# Side-chain swaps in an antibody Fv against a beta-propeller repeat protein

The target was a PQQ-binding-like beta-propeller repeat protein from Gammaproteobacteria.

Target sequence: MASDDLFISIKNTVLRIRKSDGSEVWRSKLPRSASTLVTIAVEEDGLYASAGGEVYRLNPDTGQLMWTSELPKLGRGTVLIASQAPSSDE

Starting Fv, with heavy (HC) and light (LC) chains each numbered sequentially: VH: QVQLVESGGGVVQPGRSLRLSCAASGFTFNSNLMHWVRQAPGKGLEWVALIFLVTDKKYYADSVKGRFTISRDNSKNTVYLQVNTLRAEDTALYYCARPDESLGSNTLTQLDYWGQGTLVTVSS VL: QSVLTQPPSVSAAPGQMVTISCSGSSSKKFAQYASWYQHLPGTAPKLLIYDNDERPSGIPDRFSGSKSGTSVTLGITGLQTGDEADYYCGTGYDSDSLFVFGGGTKLTVL

All structures and outcomes here were computational predictions, and none was confirmed by experiment.

## 1. HC Thr107Gln

HC Thr107Gln, in CDR-H3, left predicted binding essentially unchanged. Threonine had hydrogen-bonded to the backbone of target Arg27, whereas the longer glutamine lay against target Trp26. HC Asn32 also gained a hydrogen bond to the backbone of target Glu24, so gains and losses may have cancelled. The starting design remained the reference, the design to beat.

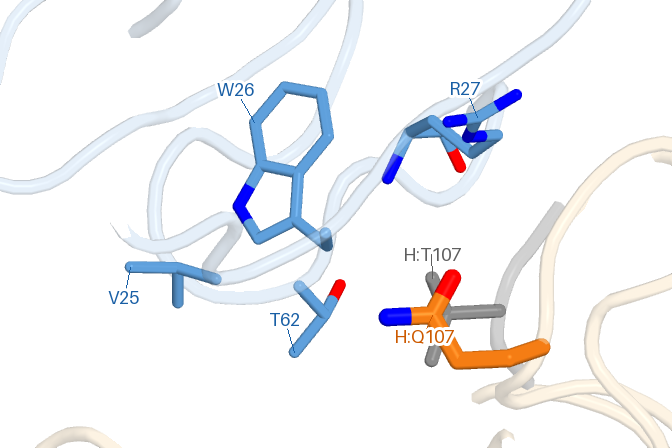
HC Thr107Gln, with the old side chain in gray, the new one in orange, and target Val25, Trp26, Arg27 and Thr62 in blue. Here and below, any dashes link polar atoms that lie close in one sampled model; the discussion ignores those that don't recur across predictions.

## 2. HC Tyr59Phe and HC Leu108Ile

Pairing HC Tyr59Phe in CDR-H2 with HC Leu108Ile in CDR-H3 was unfavorable for predicted binding. Phenylalanine kept tyrosine's contact with target Asp61, and isoleucine added target Gln64 to leucine's contact with Thr62. HC Lys57 gained a salt bridge to target Asp61, while LC Gln32 lost a hydrogen bond to target Thr68. These mixed changes did not readily explain the decline, and the pair was dropped.

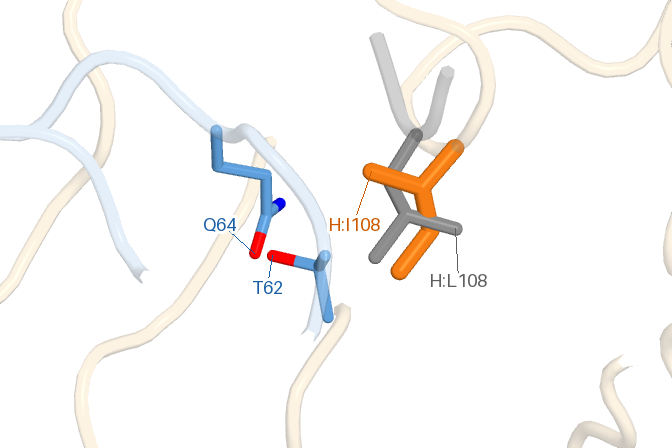
HC Leu108Ile beside target Thr62 and Gln64.

## 3. HC Tyr59Phe and HC Leu108Arg

When HC Tyr59Phe and HC Leu108Arg entered the reference, modelled binding held steady. Arginine hydrogen-bonded to the backbone of target Thr62 and rested against Gln64, while phenylalanine moved from target Asp61 to Thr62. The Fv shifted, gaining contacts along target Ser23 to Val25 but losing others, including a backbone hydrogen bond to target Lys29. The trade appeared even, and neither swap was kept.

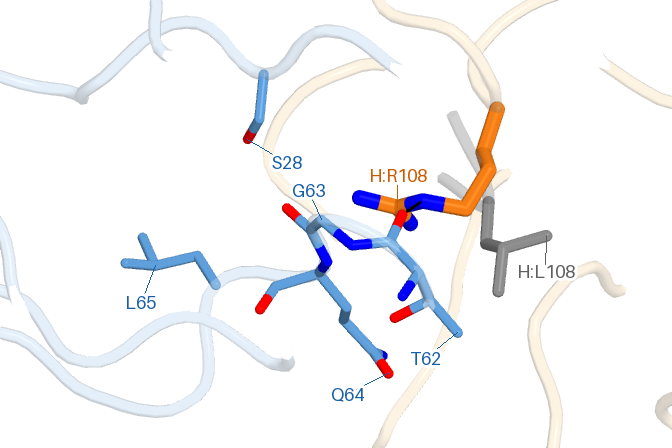
HC Leu108Arg with target Ser28, Thr62, Gly63, Gln64 and Leu65.

## 4. HC Asn106Ser and LC Gln32Asn

With HC Asn106Ser in CDR-H3 and LC Gln32Asn in CDR-L1, predicted affinity fell below that of the reference. HC Asn106 had fitted against target Gly63 and Gln64, but serine only grazed the surface. LC Asn32 still touched target Leu65 but lacked glutamine's hydrogen bonds to Leu65 and Thr68. Shorter reach was a plausible cause, although neither swap could be blamed individually.

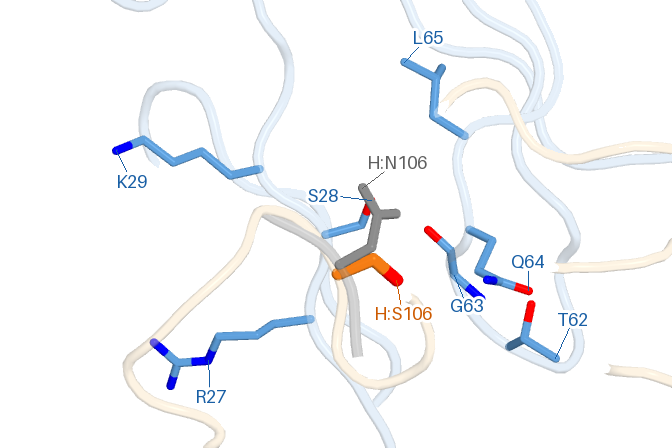
HC Asn106Ser near target Arg27, Ser28, Gly63 and Gln64.

## 5. HC Tyr59Phe

HC Tyr59Phe alone made no appreciable difference to predicted binding and was not retained. The ring still met target Asp61, suggesting that the hydroxyl was dispensable. This pointed to HC Leu108Ile, alone or in combination, as the likely liability in candidate 2.

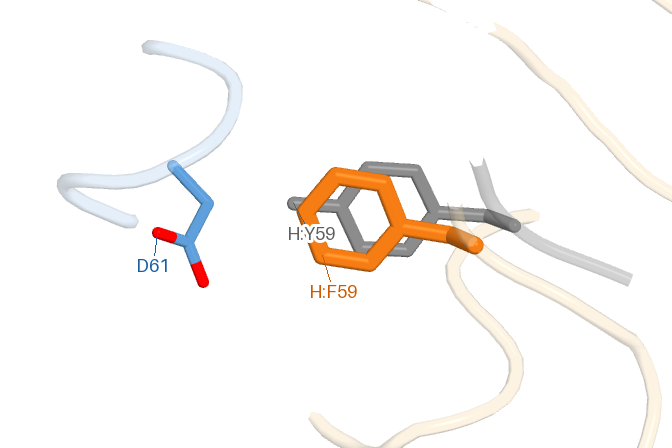
HC Tyr59Phe beside target Asp61.

## 6. HC Thr55Trp

HC Thr55Trp, in CDR-H2, had no clear effect on computed binding. The indole preserved threonine's contacts with target Arg18 and Val25 and extended to Arg16, but neighboring HC Val54 lost its contact with target Arg18. This site seemed to accommodate bulk without rewarding it, and threonine stayed.

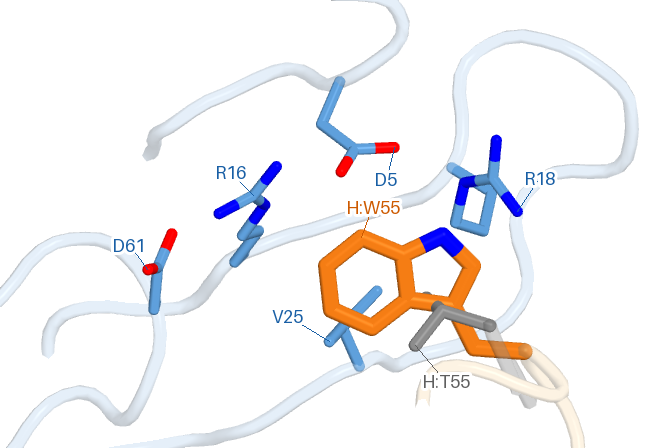
HC Thr55Trp with target Arg16, Arg18 and Val25.

## 7. HC Tyr59Ile

When HC Tyr59Ile was introduced, predicted binding declined. Tyrosine had leaned on target Asp61, whereas isoleucine found no lasting partner. A shorter side chain branched close to the backbone may have fitted poorly here, with no new contact to compensate. The swap was discarded.

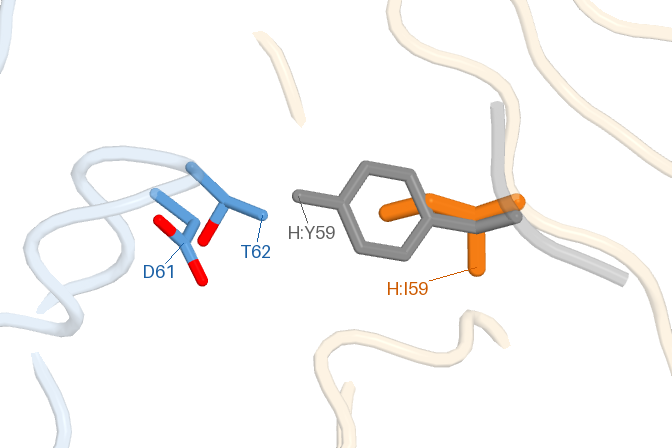
HC Tyr59Ile near target Asp61 and Thr62.

## 8. HC Thr55Ile and HC Tyr59Ala

The candidate carrying HC Thr55Ile and HC Tyr59Ala retained the reference's predicted affinity. Isoleucine covered target Arg18 and Val25 as threonine had, while alanine fell short of target Asp61. HC Lys57 formed a salt bridge with that aspartate, and LC Gln32 gained contact with target Met66, perhaps offsetting the missing ring. An aromatic residue at HC position 59 thus appeared optional in this setting. The reference stood.

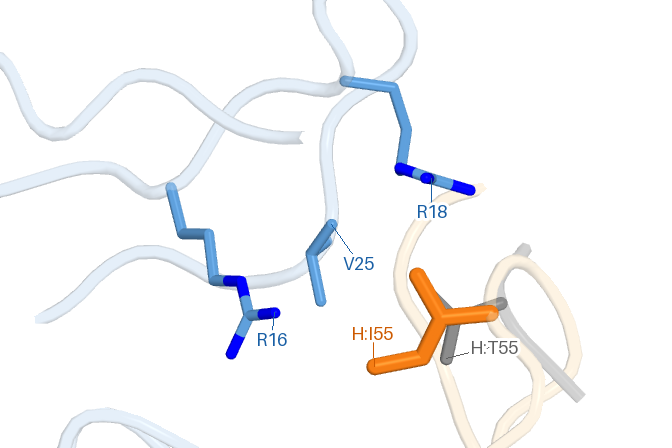
HC Thr55Ile with target Arg16, Arg18 and Val25.

## 9. HC Leu108His

HC Leu108His weakened predicted binding and was set aside. Histidine met target Gln64 in place of Thr62. Elsewhere, LC Asp94 lost contact with target Met66, while HC Val54 reached target Val25. The rigid, polar ring may have suited this spot less well than leucine or a flexible arginine.

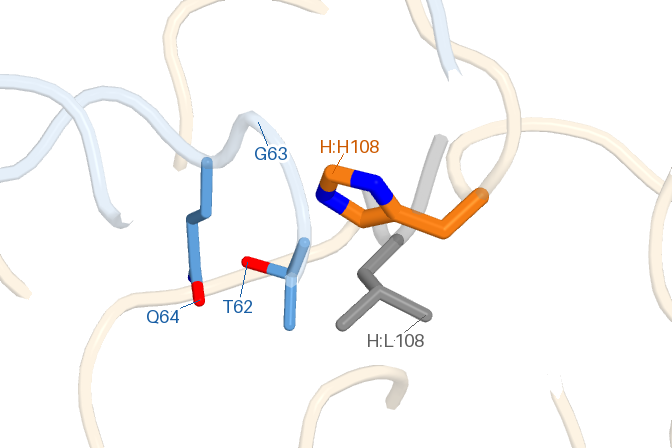
HC Leu108His beside target Thr62, Gly63 and Gln64.

## 10. HC Tyr59Asp and HC Leu108Arg

Together, HC Tyr59Asp and HC Leu108Arg were neutral for modelled binding. Aspartate gave up the contact with the like-charged target Asp61, and arginine lay against target Gln64 instead of Thr62. Much as in candidate 3, the Fv moved, bringing HC Val54 onto target Ser23 and Val25 while shedding contacts with target Arg18 and Lys29. That rearrangement may have absorbed the swaps, and neither was adopted.

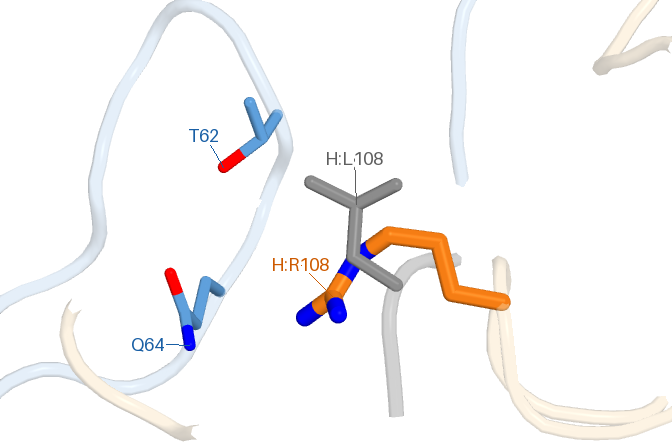
HC Leu108Arg beside target Thr62 and Gln64.

## 11. HC Asn32Pro and LC Gln32Asn

When HC Asn32Pro in CDR-H1 was combined with LC Gln32Asn, predicted binding stayed level. Proline brushed target Glu24 and Val25, where asparagine had made no stable contact. LC Asn32 again lacked the bonds to target Thr68, but this time hydrogen-bonded to the backbone of target Leu65. That bond and new packing by HC Val54 and HC Tyr59 may have balanced the losses. The reference was unchanged.

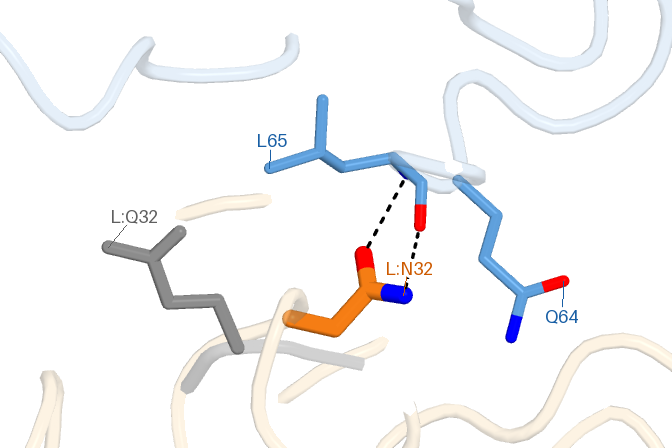
LC Gln32Asn near target Gln64 and Leu65, with the old binder overlaid on the new pose.

## 12. HC Ser105Asn

With HC Ser105Asn in CDR-H3, computed affinity diminished. The main-chain hydrogen bond with target Lys29 survived, and asparagine even added packing against that lysine. The contacts therefore offered no explanation for the decline, and serine stayed.

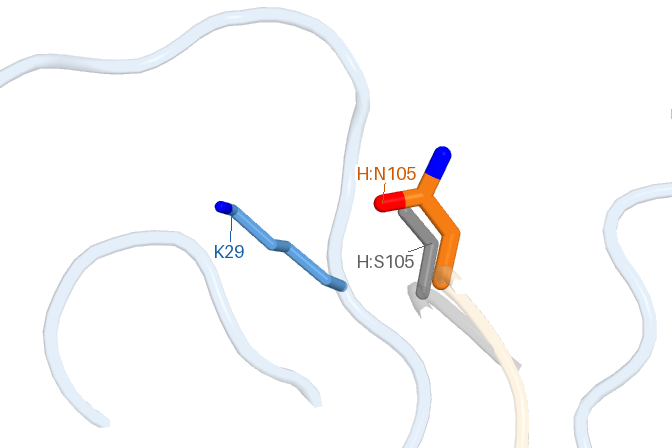
HC Ser105Asn beside target Lys29.

## 13. LC Ala31Asp

LC Ala31Asp, in CDR-L1, left predicted binding about where it was. Alanine had sat against target Met66, while the charged aspartate only skimmed Leu65, as might be expected beside nonpolar side chains. The Fv repositioned, with HC Asn106 gaining a hydrogen bond to the backbone of target Lys29 and LC Gln32 losing its backbone bond to target Leu65. The swap was not carried forward.

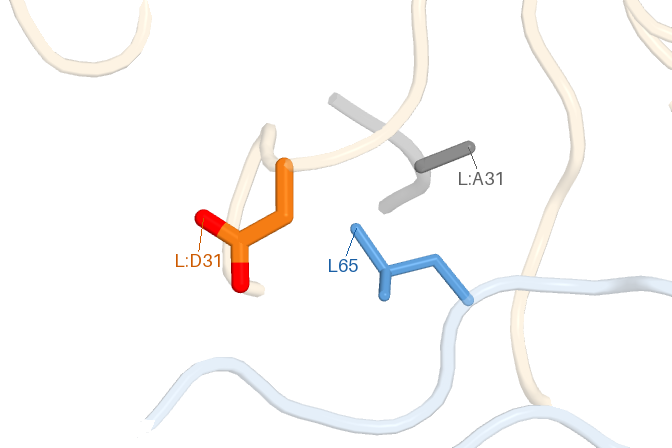
LC Ala31Asp near target Leu65, with the old binder overlaid on the new pose.

## 14. LC Ala31Leu

LC Ala31Leu was favorable for predicted binding, and this candidate became the reference. Leucine lost alanine's contact with target Met66 and had no consistent partner of its own. Instead, the Fv settled differently: HC Asn32 formed a main-chain hydrogen bond with target Glu24, and HC Val54 met target Ser23 and Val25. Some contacts with target Arg18, Gln64 and Leu65 were surrendered.

The benefit was probably indirect, with the bulkier residue favoring another placement. Similar shifts had accompanied neutral candidates, however, so these contacts were only a partial explanation.

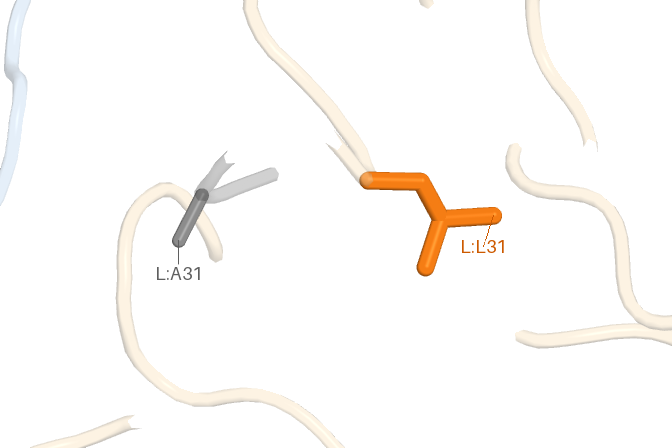
LC Ala31Leu, with the old binder overlaid on the new pose and no target residue close enough to draw.

## 15. HC Asn106Val and LC Ser95Val

When HC Asn106Val and the CDR-L3 swap LC Ser95Val entered the new reference, modelled binding held steady. HC Val106 still touched target Lys29 but lost asparagine's hydrogen bond to it and the contact with target Ser28. LC position 95 bonded to target Gln64 through its backbone, which valine could supply as readily as serine. Neither swap was kept.

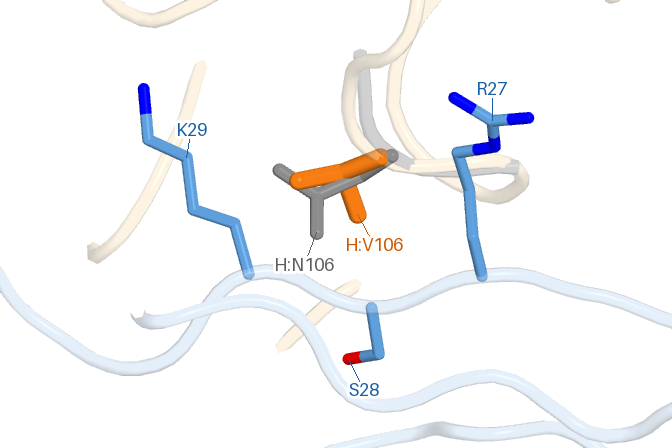
HC Asn106Val with target Arg27, Ser28 and Lys29.

## 16. HC Leu111Met and LC Ser97Glu

With HC Leu111Met in CDR-H3 and LC Ser97Glu in CDR-L3, predicted affinity improved, and both swaps joined the reference. Neither leucine nor methionine at HC position 111 engaged the target persistently, and glutamate simply preserved serine's backbone hydrogen bond to target Gln64. The new contact lay elsewhere, between LC Tyr93 and target Ser28. A subtle adjustment of the loops was plausible, but the credit could not be assigned to either swap.

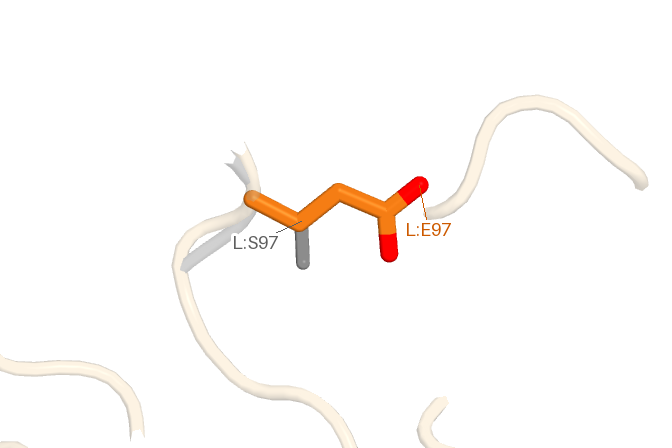
LC Ser97Glu, with no target residue close enough to draw.

## 17. HC Phe52Met

HC Phe52Met, in CDR-H2, greatly weakened predicted binding and was rejected. Phenylalanine had spanned target Trp26 and Thr62, whereas methionine reached only Thr62. The light chain also exchanged contacts, losing some with target Ser28, Pro31 and Gln64. A flexible hydrophobic chain apparently could not replace a flat aromatic ring against the tryptophan.

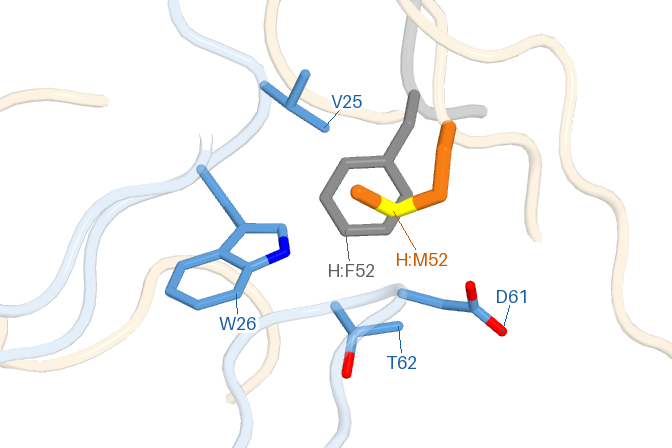
HC Phe52Met with target Val25, Trp26, Asp61 and Thr62.

## 18. HC Phe52Met and LC Leu98Pro

Combining HC Phe52Met with LC Leu98Pro in CDR-L3 was strongly unfavorable for predicted binding. Methionine again missed target Trp26. Proline replaced leucine's packing against target Thr62 and Gln64 with a backbone hydrogen bond to Gln64. The Fv shifted, losing the bond between HC Asn32 and target Glu24, and a new salt bridge from HC Lys57 to target Asp61 brought no rescue. Since HC Phe52Met alone had caused a large drop, proline's own effect remained unclear. Both swaps were dropped.

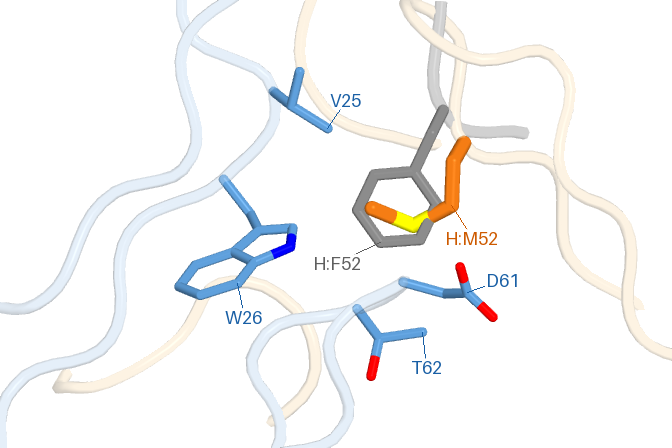
HC Phe52Met near target Val25, Trp26, Asp61 and Thr62.

## The resulting design and what the target favored

Candidate 16 was the best overall, carrying LC Ala31Leu, HC Leu111Met and LC Ser97Glu. Its predicted binding was far better than that of the starting design, although the interface was modelled with only moderate confidence.

Final sequence: VH: QVQLVESGGGVVQPGRSLRLSCAASGFTFNSNLMHWVRQAPGKGLEWVALIFLVTDKKYYADSVKGRFTISRDNSKNTVYLQVNTLRAEDTALYYCARPDESLGSNTLTQMDYWGQGTLVTVSS VL: QSVLTQPPSVSAAPGQMVTISCSGSSSKKFLQYASWYQHLPGTAPKLLIYDNDERPSGIPDRFSGSKSGTSVTLGITGLQTGDEADYYCGTGYDSDELFVFGGGTKLTVL

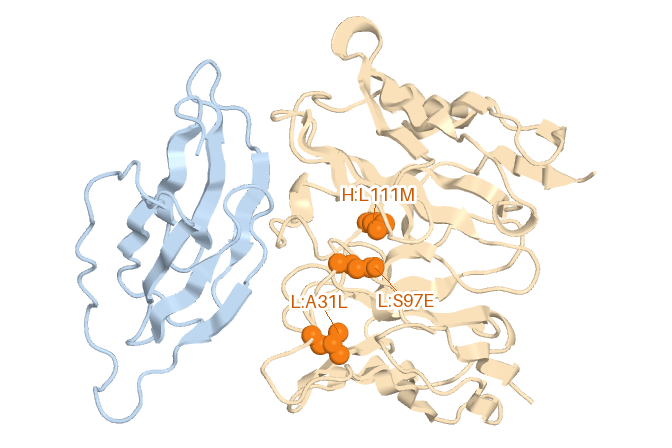
The whole final complex, with the target in pale blue, the binder in pale orange and the side chains that differ from the start as orange spheres.

The predictions favored a binder that joined two stretches of the target, Ser23 to Pro31 and Thr62 to Leu65. The clearest preference was for an aromatic ring at HC position 52, bridging target Trp26 and Thr62. Leucines at HC 108 and LC 98 covered target Thr62 and Gln64, while HC Val54 and HC Thr55 supplied compact packing around target Val25.

Polar contacts completed the favored arrangement. HC Asn32, HC Asn106, HC Thr107, LC Tyr33 and LC Tyr93 hydrogen-bonded to the target's backbone, and the CDR-L3 backbone held target Gln64. LC Lys29 paired with target Glu70, and LC Asp51 with target Lys29, although no swap tested these salt bridges.

The predicted gains came with leucine at LC 31 and the pairing of methionine at HC 111 with glutamate at LC 97, all apparently acting indirectly. HC 55 accepted larger hydrophobic residues, and HC 59 accepted either tyrosine or phenylalanine. The predictions argued most strongly against methionine at HC 52, and also against isoleucine at HC 59, asparagine at HC 105, histidine and probably isoleucine at HC 108, and shortening HC 106 and LC 32 together.